# Antibody Fv variants against a Flavobacterium helix-turn-helix protein: what each substitution does at the interface

The target is a helix-turn-helix domain-containing protein from Flavobacterium.

Target sequence: MIRLIIYDYKNFTEKHSVKLIYTVDKEYLSKFGKHLKKMREGKNMSQEELANLAEVSLPQITRIERGIINPTICTIKSLSIGLGVEMSYMFSFDNE

Starting antibody Fv, VH and VL: VH: QVQLQQSRAELARPGASVKMSCKASGYTFTDHIIQWVKQRPGQALEWIGYILPRNGKTKNNQKFKDKATLTADKSSSTAYMQLSSLTSDDSAVYYCARELGGFDYWGQGTTLTVSS VL: DIVLTQSPAILSVTPGDSVSLSCRASQSISTNLHWYQQRSHESPRLLITYASTLASGIPSRFSGNGSGTDFTLNINSVETEDFGMYFCQQWRGSGVTFGGGTKLEIK

In silico complex, binder last:
């Protein structure tokens, strides 16, 4: 029941503005995160090692692997360089 | 075309050091790991280590931790391997290779002969 | 360390034969296995990535399969240019390791 709170004071802004909403597919983020973990562990890399090699922050790698953030294409590219794999392989998910 | 051109064969005495090169062309040098591999005659390949030229980060096989030092020069698109405290066991062909879903391009090899 | 064991050590065949080369890992490596060819006096050449994906420019007579611990390289109708050494490689566990190789030679 929070949808109209913005309409009071903050609700003027909602009525006269449109919020941008990012598309989120939580199942896809989970699959990507598990795949990233498999690729990283497949090369015997810690999250910190991949973070340093790819120049992506350790907290960001942790959150990506847990599937709780949506990484940018540029972040995925940096991870692919650190892992030594093609971008297409970053999306080659396996079922377990 | 991707090419990895390695430096000429080396002849060295025990205890010396040598530095061999691997010059890359035909791709973005900084974006790909360079792997280094040792092969003695009639023997299996041994992994030495790698370098990512983008940031100079390296990882060595524990066996080569104190033997091999890997560096890269981004301005010349060249990776280097220095082998120190040479012994006859270091006599081998040494390869550099690019990593992209496996070792997809290899240099021609540099032969090192260590003899007294 | 992950040990890769290749068999047979030597495989003698006539051009036109179809062959299978085995690589076994000491523990599961999923599909993280690559195959290389090394002809006499040449550098290695990547044939197969991730157990089954044909590398760029490699003839379709080569194929790979397997996952976990058991992997196979297949050569359908061996050609004279195919004679040489074949080895598998993985990057898991303590780093990169290679198999001891299989020599494919003319009978």
């Amino acid at each position: 029941m929070i949808r109209l709170i913005i309409y009071d004071y903050k609700n003027f802004t909602e009525k006269h503005s449109v919020k941008l909403i990012y598309t989120v597919d939580k199942e896809y983020l989970s699959k990507f995160g598990k795949h990233l973990k498999k690729m990283r562990e497949g090369k015997n890399m810690s999250q910190e090692e991949l973070a340093n090699l790819a120049e992506v922050s350790l907290p960001q790698i942790t959150r990506i692997e847990r599937g709780i953030i949506n990484p940018t294409i540029c972040t995925i590219k940096s991870l692919s360089i650190g892992l030594g794999v093609e971008m297409s392989y970053m999306f080659s998910f396996d079922n377990e | 075309q991707v090419q990895l051109q390695q430096s000429r064969a080396e002849l060295a005495r025990p205890g010396a050091s040598v530095k061999m090169s691997c010059k890359a062309s035909g791709y973005t040098f900084t974006d790909h790991i360079i792997q280094w591999v040792k092969q003695r005659p009639g023997q299996a390949l041994e992994w030495i280590g790698y370098i990512l030229p983008r940031n100079g980060k390296t990882k060595n096989n524990q066996k080569f931790k104190d033997k091999a030092t890997l560096t890269a020069d981004k301005s010349s698109s060249t990776a280097y391997m220095q082998l120190s405290s040479l012994t006859s066991d270091d006599s081998a062909v040494y390869y550099c290779a690019r990593e992209l879903g496996g070792f997809d391009y290899w240099g021609q090899g540099t032969t090192l002969t260590v003899s007294s | 360390d992950i040990v890769l064991t290749q068999s047979p050590a030597i495989l003698s065949v006539t051009p036109g034969d179809s062959v299978s080369l085995s690589c076994r890992a000491s523990q599961s490596i999923s599909t993280n296995l690559h195959w290389y060819q090394q002809r006499s006096h040449e550098s290695p050449r990547l044939l197969i990535t991730y157990a089954s994906t044909l590398a760029s420019g490699i003839p379709s007579r080569f194929s790979g399969n397997g996952s976990g611990t058991d992997f196979t390289l297949n050569i359908n109708s061996v050609e004279t240019e195919d004679f040489g050494m074949y080895f598998c490689q993985q990057w898991r566990g303590s780093g990169v390791t290679f198999g001891g190789g299989t020599k494919l030679e003319i009978k």

Every structure and every change in binding discussed here is computed; nothing has been measured in the lab.

## 1. H:p.Ile33Pro/L:p.Arg92Gln/L:p.Gly95Val

Numbering is sequential along each chain, and H: and L: mark the antibody's heavy and light chains. The baseline here is the starting antibody. H:Ile33, in CDR-H1, makes only light contact with target Leu53, Ile81 and Gly82. In CDR-L3, the side chain of L:Arg92 hydrogen-bonds to the backbone of target Glu41 and rests on target Gly42, while L:Gly95 has no lasting contact with the target.

The triple variant is predicted to be neutral, so the baseline is unchanged. H:Pro33 now sits against target Gly84, L:Gln92 only grazes Gly42, and L:Val95 still contacts nothing steadily. The hydrogen bond from L:Arg92 is gone, but the backbone of neighboring L:Gly93 now pairs with that of target Gly42. This exchange may be part of why the prediction hardly moves.

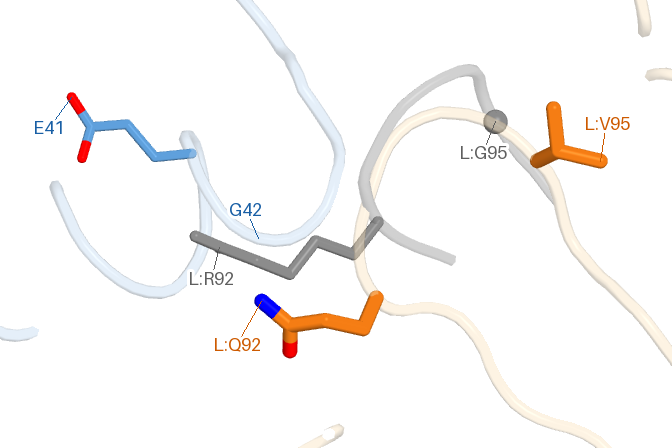
Close-up of L:p.Arg92Gln and L:p.Gly95Val near target Glu41 and Gly42, with the old side chains in gray, the new ones in orange and the target's residues in blue. In every panel, a dashed line is a polar contact in that particular model; the text counts only contacts that most of the models share.

## 2. H:p.Leu52Gly/L:p.Ser30Gln

H:Leu52, in CDR-H2, lies against target Leu53 and Ile81, a hydrophobic pair. L:Ser30, in CDR-L1, has no steady contact with the target.

This variant is predicted to weaken binding by a large margin, and the baseline stays put. The model no longer places the two proteins together with any confidence, so there are no new contacts worth reading. The likely reason is the loss of the leucine side chain: glycine offers nothing greasy to cover target Leu53 and Ile81. The two substitutions were made together, though, so a contribution from L:Gln30 can't be excluded.

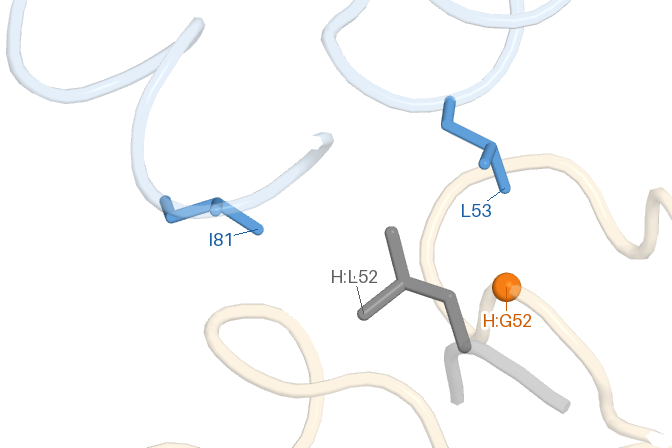
Close-up of H:p.Leu52Gly beside target Leu53 and Ile81.

## 3. L:p.Trp91Leu

L:Trp91, in CDR-L3, stacks its large aromatic side chain against target Lys43. The substitution puts a smaller, purely aliphatic side chain in its place.

It is predicted to be beneficial, by a clear but not dramatic margin, and L:Leu91 joins the baseline. The new side chain makes only light contact with target Gly42 and Lys43, which is less than the tryptophan made. The contacts therefore don't explain the gain. Leucine's smaller size may suit this spot better, but that is a guess.

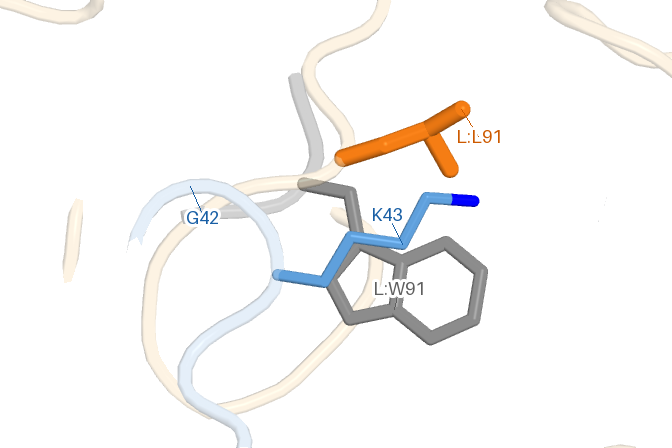
Close-up of L:p.Trp91Leu near target Gly42 and Lys43.

## 4. H:p.Arg54Glu/H:p.Glu99Tyr/L:p.Leu91Phe

In the baseline, H:Arg54 of CDR-H2 lightly touches target Glu55 and Ile81. H:Glu99 of CDR-H3 forms a salt bridge with target Lys43 and also rests on Gly84. L:Leu91 is the residue carried forward from the previous variant.

The combination is expected to be a weaker binder, and it is not adopted. H:Glu54 has no steady contact. H:Tyr99 keeps its place on target Gly84 but holds Lys43 through a hydrogen bond instead of a salt bridge, and L:Phe91 sits against Lys43. Elsewhere, H:Asp31 gains a salt bridge with target Lys77, and L:Asn32 comes up against Gly42. One possible contributor is the charge reversal at H:54, which puts an acid in the neighborhood of target Glu55. No single substitution can be blamed from this variant alone.

## 5. H:p.Gly101Asn

H:Gly101, in CDR-H3, pairs with target Gly84 backbone to backbone. Having no side chain, it offers the target little else.

Giving it an asparagine side chain is predicted to be neutral, and the baseline keeps its glycine. The backbone pairing survives. The new side chain also hydrogen-bonds to the backbone of target Glu86 and rests against that residue, while L:Asn32 moves onto Gly42. These look like useful additions, yet the prediction doesn't reward them, and the contacts don't show why.

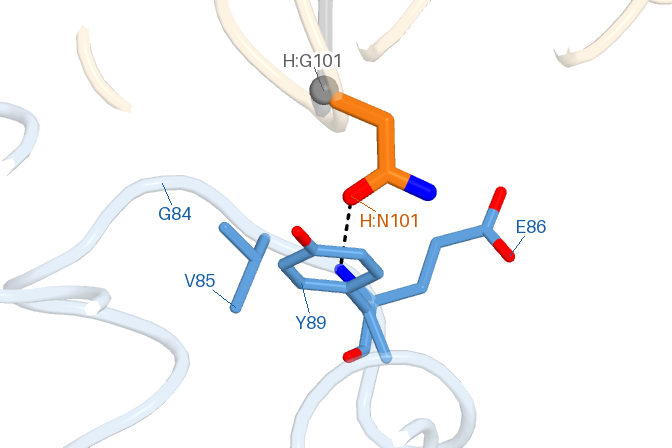
Close-up of H:p.Gly101Asn near target Gly84, Val85, Glu86 and Tyr89.

## 6. H:p.Asn55Phe

H:Asn55, in CDR-H2, does two jobs: its side chain hydrogen-bonds to the backbone of target Leu53, and it lies against target Glu55. Phenylalanine is larger, aromatic and unable to form that kind of side-chain hydrogen bond.

The substitution is expected to reduce affinity, and the baseline retains asparagine. H:Phe55 still contacts target Glu55, but the hydrogen bond to Leu53 is gone. L:Arg92 picks up a contact with target Asn44, which doesn't make up the difference. The likely reason is the lost polar group, since what remains is a hydrophobic ring beside a charged residue.

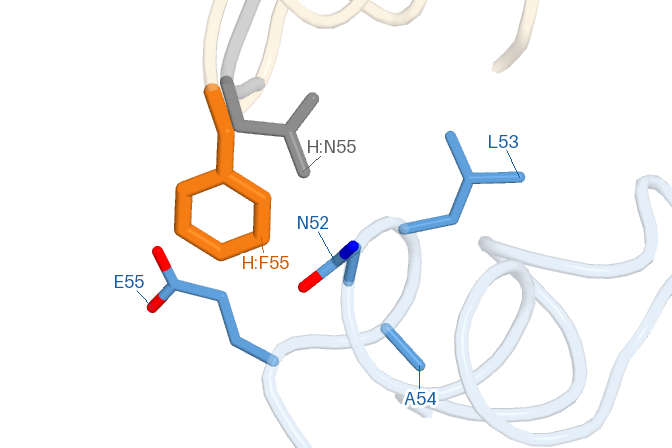
Close-up of H:p.Asn55Phe near target Asn52, Leu53, Ala54 and Glu55.

## 7. H:p.Asn55Asp/L:p.Leu91Phe

The same CDR-H2 position changes again, this time to a residue of nearly the same size as asparagine but with a negative charge. Alongside it, L:Leu91, which lightly touches target Gly42 and Lys43, becomes phenylalanine.

Together they are predicted to be strongly deleterious, and neither is kept. H:Asp55 loses the hydrogen bond to the backbone of target Leu53 and now sits close to target Glu55, acid against acid. L:Phe91 rests on Lys43. Repulsion between the two like charges is the likeliest reason for the drop, although the light-chain substitution may share in it.

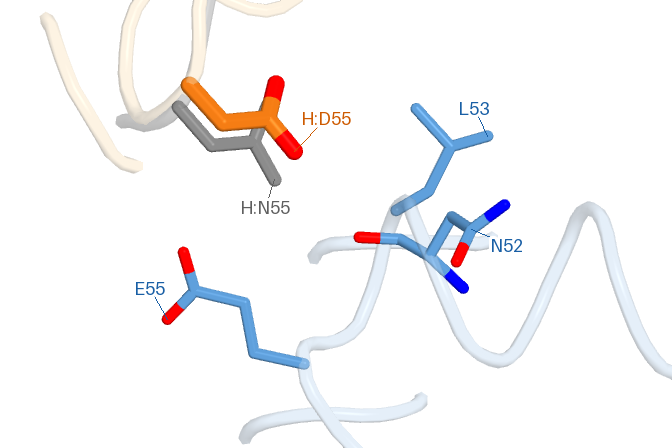
Close-up of H:p.Asn55Asp near target Asn52, Leu53 and Glu55.

## 8. H:p.Leu52Met/L:p.Tyr50Trp

H:Leu52 is again the CDR-H2 residue lying on target Leu53 and Ile81. L:Tyr50, in CDR-L2, sits against target Tyr89, aromatic to aromatic. Both substitutions keep the general character of the side chain.

The pair is predicted to weaken binding, and the baseline stands. H:Met52 holds on to both of its partners, and L:Trp50 touches target Val85 as well as Tyr89. H:Asn55 gains a hydrogen bond to the backbone of target Asn52, and L:Asn32 gains one to the backbone of Gly42. The only recorded loss is the contact between H:Lys57 and target Leu53. On balance the contacts don't explain the weaker prediction, and the two substitutions can't be separated.

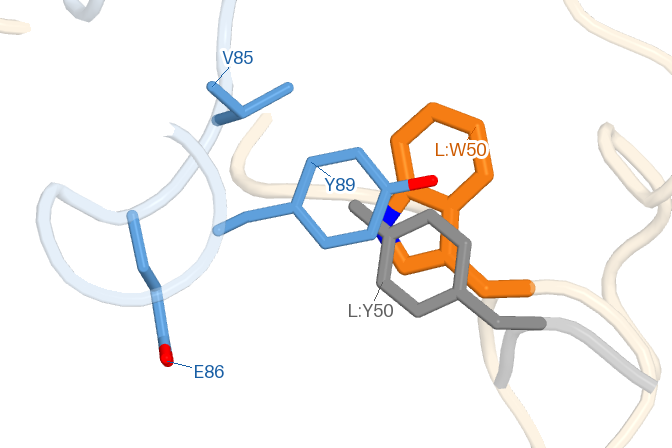
Close-up of L:p.Tyr50Trp near target Val85, Glu86 and Tyr89.

## 9. H:p.His32Tyr/L:p.Arg92Ser

H:His32, in CDR-H1, has no steady contact with the target. L:Arg92, in CDR-L3, lies against target Gly42 in the current baseline.

This variant is predicted to be neutral, so both original residues remain. H:Tyr32 is as detached from the target as the histidine was. L:Ser92 shifts its contact from Gly42 to Lys43. Losing a positive charge at L:92 appears to cost little, which is plausible where the nearest partners are a glycine and another positive residue.

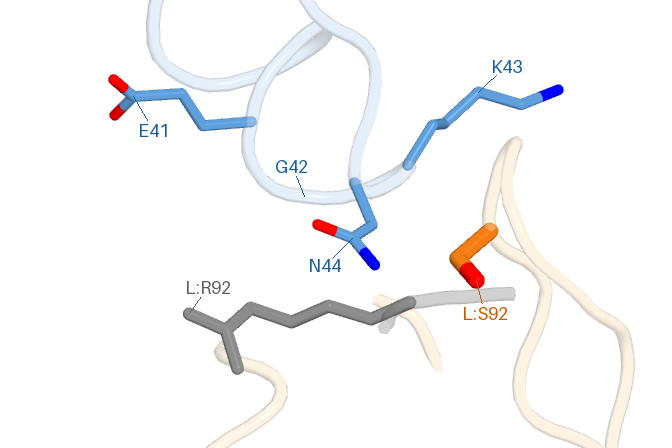
Close-up of L:p.Arg92Ser near target Glu41, Gly42, Lys43 and Asn44.

## 10. H:p.Leu100Asn/H:p.Gly101Asn

Two neighboring CDR-H3 positions change together. H:Leu100 rests on target Val85 and Glu86, and H:Gly101 makes the backbone pairing with Gly84.

The double variant is predicted to strengthen binding, a clear gain, and both asparagines enter the baseline. The side chain of H:Asn100 hydrogen-bonds to the backbone of target Glu86 and lies against that residue. H:Asn101 keeps the pairing with Gly84, touches Val85 and Glu86, and adds its own side-chain hydrogen bond to the Glu86 backbone. L:Asn32 also contacts Gly42. Because H:p.Gly101Asn alone was neutral, the gain seems to need H:Asn100, either by itself or in partnership with H:Asn101. A polar side chain probably suits the surroundings of Glu86 better than leucine does.

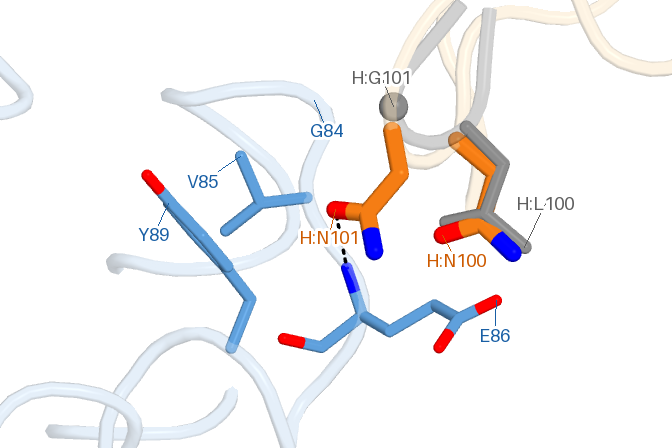
Close-up of H:p.Leu100Asn and H:p.Gly101Asn near target Gly84, Val85, Glu86 and Tyr89.

## 11. H:p.Ile33Phe/H:p.Glu99Leu/L:p.Arg92Ala

H:Ile33 lightly touches target Leu53, Ile81, Gly82 and Gly84. H:Glu99 has its salt bridge with target Lys43 and its contact with Gly84. L:Arg92 pairs backbone to backbone with target Gly42 and rests on it.

The triple variant is expected to enhance affinity, again by a clear margin, and all three substitutions are carried forward. H:Phe33 now sits firmly against target Leu53, Gly82 and Gly84. H:Leu99 keeps Gly84 but gives up the salt bridge, and the backbone of L:Ala92 pairs with Asn44 instead. Around them, H:Arg54 gains a hydrogen bond to target Ser78 and a contact with Ile81, while H:Asn55 gains a hydrogen bond to Glu55. There are losses too: H:Tyr50 leaves Leu53, H:Lys59 loses a salt bridge with Glu49, and H:Asn100 loses its bond to the Glu86 backbone. The larger hydrophobic surface of H:Phe33 is a plausible source of the gain, but the three changes are not separated.

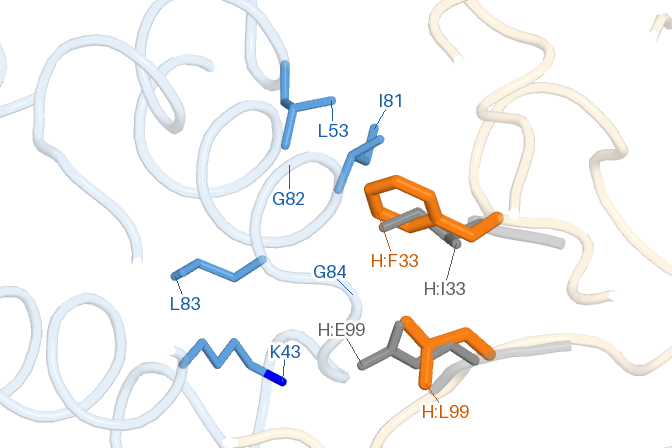
Close-up of H:p.Ile33Phe and H:p.Glu99Leu near target Lys43, Leu53, Ile81, Gly82, Leu83 and Gly84.

## 12. H:p.Asn101Phe

H:Asn101 pairs with the backbone of target Gly84, and its side chain hydrogen-bonds to the backbone of Glu86 and rests on that residue. The substitution swaps this compact polar group for an aromatic ring.

It is predicted to weaken binding severely, and asparagine stays. The Gly84 pairing persists, and H:Phe101 reaches target Val85, Glu86 and Tyr89, so the position itself is not short of contacts. The changes lie around it: H:Asn55 loses its hydrogen bond to Glu55, and L:Tyr50 leaves Tyr89 for a hydrogen bond with Lys43. H:Lys57 gains one with Asn52. Glycine and asparagine were predicted to be about equal here in an earlier baseline, so the missing side-chain hydrogen bond is probably not the whole story. Bulk is the likelier problem.

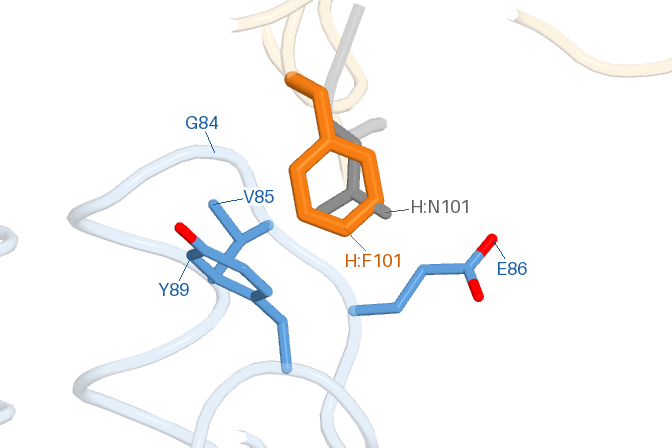
Close-up of H:p.Asn101Phe near target Gly84, Val85, Glu86 and Tyr89.

## 13. H:p.Gly102Ala

H:Gly102 is the next residue along CDR-H3, and it has no steady contact with the target. Alanine adds a single methyl group.

The substitution is predicted to be neutral, and the baseline keeps glycine. H:Ala102 doesn't contact the target either, which fits the lack of any effect.

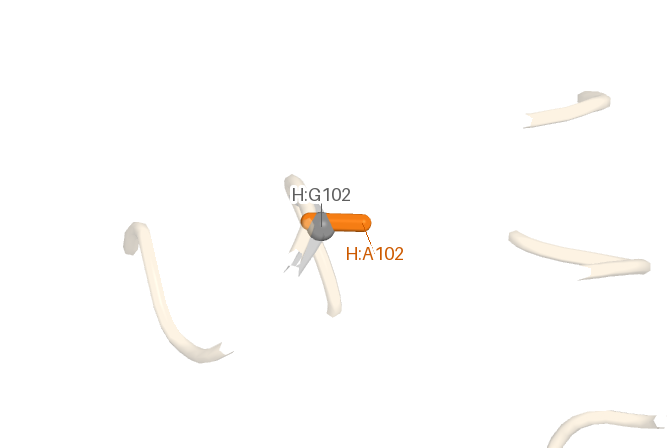
Close-up of H:p.Gly102Ala, with no target residue close enough to be drawn.

## 14. H:p.Leu99Ser/L:p.Leu91Gln

Both substitutions replace a leucine with something polar. H:Leu99 rests on target Gly84, and L:Leu91 lightly touches target Gly42 and Lys43.

The variant is expected to be a much weaker binder, and both leucines remain. H:Ser99 only brushes Gly84, whereas L:Gln91 makes the same light contacts as before. H:Asn100 regains a hydrogen bond to the backbone of Glu86, but H:Asp104 ends up near the Glu86 side chain, where like charges meet. The small, polar serine probably covers less of the target than leucine does, though the light-chain change can't be cleared of blame.

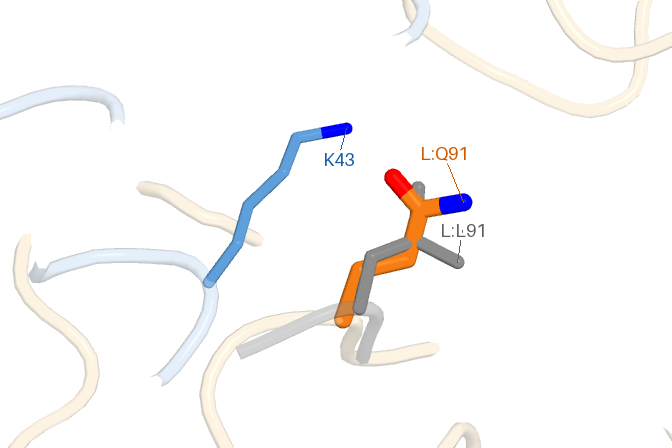
Close-up of L:p.Leu91Gln near target Lys43.

## 15. H:p.Asp31Asn/H:p.Leu99Gln/H:p.Asn101Tyr

H:Asp31, in CDR-H1, forms a salt bridge with target Lys77 and lies against Ile81. H:Leu99 sits on Gly84, and H:Asn101 has its backbone pairing with Gly84 plus its side-chain bond to the Glu86 backbone.

This combination is predicted to be highly deleterious and is set aside. H:Asn31 still contacts Ile81, but without a charge it has no salt bridge to offer Lys77. H:Gln99 touches Lys43, Leu83 and Gly84 only lightly. H:Tyr101 keeps the Gly84 pairing and rests on Val85 and Tyr89, and L:Asn32 contacts Gly42. The bulky ring at H:101 probably contributes, as phenylalanine alone had a similar effect there. The shares of the other two are unknown.

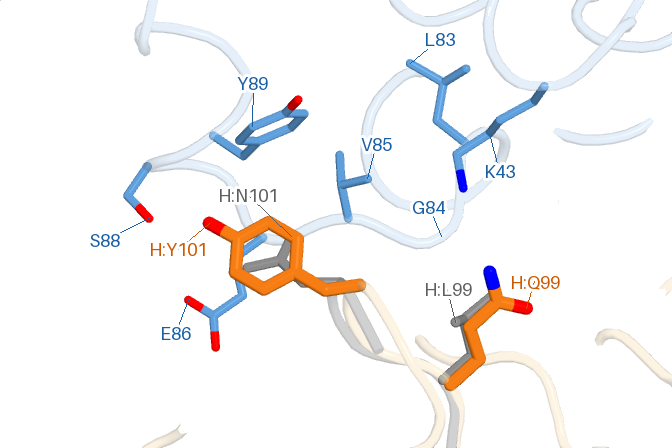
Close-up of H:p.Leu99Gln and H:p.Asn101Tyr near target Lys43, Leu83, Gly84, Val85, Glu86, Ser88 and Tyr89.

## 16. H:p.Asp31Val/H:p.Arg54Val/H:p.Asn100Tyr

H:Asp31 has the Lys77 salt bridge and the Ile81 contact. H:Arg54 hydrogen-bonds to target Ser78 and also lies on Ile81. H:Asn100 hydrogen-bonds to target Glu86 and rests against it.

The three together are predicted to reduce binding greatly, and none is adopted. H:Val31 keeps only Ile81, H:Val54 has no steady contact, and H:Tyr100 sits on Val85 and Glu86 without the hydrogen bond. H:Leu52 leaves Leu53, and H:Asn55 loses its bond to Glu55. Some contacts appear in exchange: H:Tyr50 with Leu53, H:Lys59 with Glu49 and H:Asn101 with Glu86. The likely reason is that valine can replace neither the charge of aspartate nor the hydrogen bonding of arginine, but the variant doesn't show which loss matters most.

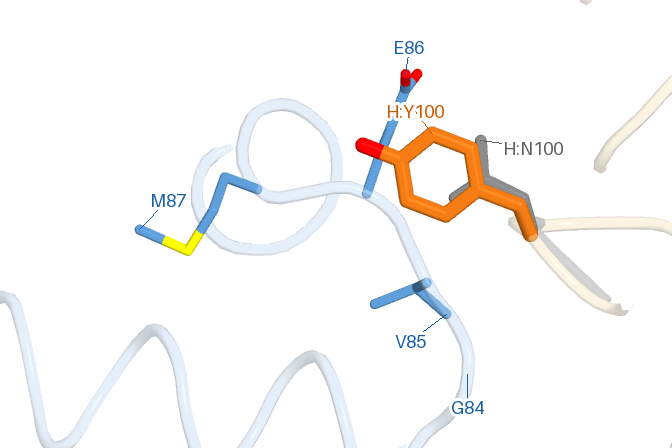
Close-up of H:p.Asn100Tyr near target Gly84, Val85, Glu86 and Met87.

## 17. H:p.Leu99Trp

H:Leu99 rests on target Gly84. Tryptophan is also largely hydrophobic, but far bigger.

On its own, this substitution is predicted to be severely deleterious, and leucine stays. H:Trp99 remains on Gly84 and even adds a side-chain hydrogen bond to its backbone. Meanwhile, three hydrogen bonds disappear elsewhere: H:Arg54 to Ser78, H:Asn55 to Glu55, and H:Asn101 to the Glu86 backbone. H:Asn101 gains a contact with Val85. The likeliest reading is that the ring is too large for this position and disturbs its neighbors.

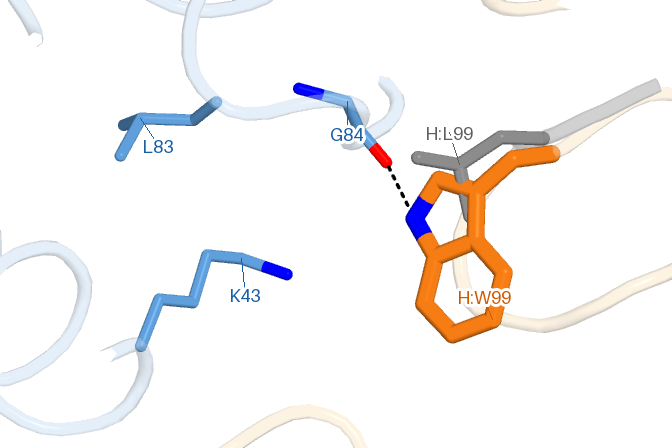
Close-up of H:p.Leu99Trp near target Lys43, Leu83 and Gly84.

## 18. L:p.Ala55Gln

L:Ala55, in CDR-L2, has no steady contact with the target. Glutamine is longer and polar.

The prediction is essentially unchanged, and alanine stays in the baseline. L:Gln55 doesn't establish a steady contact either, so there is little reason to expect an effect.

## The overall best design

The best design is the variant from section 11. It differs from the starting antibody by H:p.Ile33Phe/H:p.Glu99Leu/H:p.Leu100Asn/H:p.Gly101Asn/L:p.Trp91Leu/L:p.Arg92Ala, and it is predicted to be a far stronger binder than the start.

Best design, VH and VL: VH: QVQLQQSRAELARPGASVKMSCKASGYTFTDHFIQWVKQRPGQALEWIGYILPRNGKTKNNQKFKDKATLTADKSSSTAYMQLSSLTSDDSAVYYCARLNNGFDYWGQGTTLTVSS VL: DIVLTQSPAILSVTPGDSVSLSCRASQSISTNLHWYQQRSHESPRLLITYASTLASGIPSRFSGNGSGTDFTLNINSVETEDFGMYFCQQLAGSGVTFGGGTKLEIK

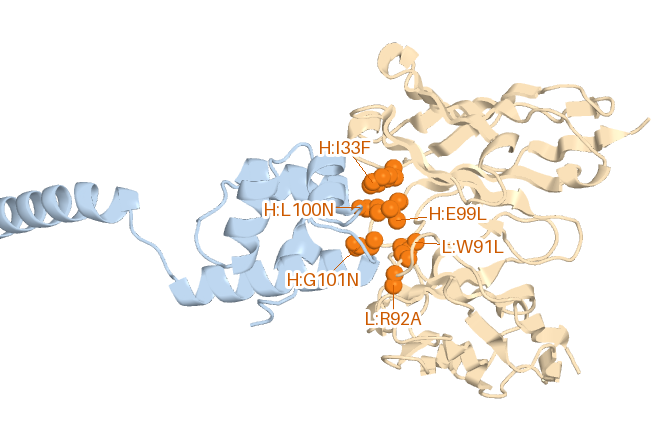
The whole final complex, with the target in pale blue, the binder in pale orange and the side chains that differ from the start shown as orange spheres.

## What this target wants from a binder

The predictions favor a heavy chain that carries most of the interface. In CDR-H2, H:52 calls for a hydrophobic side chain against target Leu53 and Ile81; leucine is the best seen, and the variant with glycine lost the predicted complex. H:55 favors asparagine, which is neutral and can hydrogen-bond. Phenylalanine is predicted to be worse there, and aspartate, tested only in combination, meets the like charge of target Glu55.

In CDR-H1, a large hydrophobic residue at H:33 looks favorable, though phenylalanine came with two other changes. Aspartate at H:31 pairs with target Lys77 and arginine at H:54 with Ser78. Keeping both is sensible, but their individual worth is untested.

CDR-H3 is the most sensitive stretch. H:99 favors a mid-sized hydrophobic residue on target Gly84: tryptophan alone is predicted to be far worse, and serine and glutamine appear only in poor combinations. H:100 favors asparagine beside Glu86. H:101 accepts glycine or asparagine but not a bulky aromatic ring.

The light chain plays a smaller part. Leucine is preferred to tryptophan at L:91, L:92 tolerates several side chains, and tyrosine at L:50 is worth keeping against target Tyr89. Above all, the predictions advise against adding acids near target Glu55 or Glu86, and against assuming that a bigger side chain with more contacts will bind better.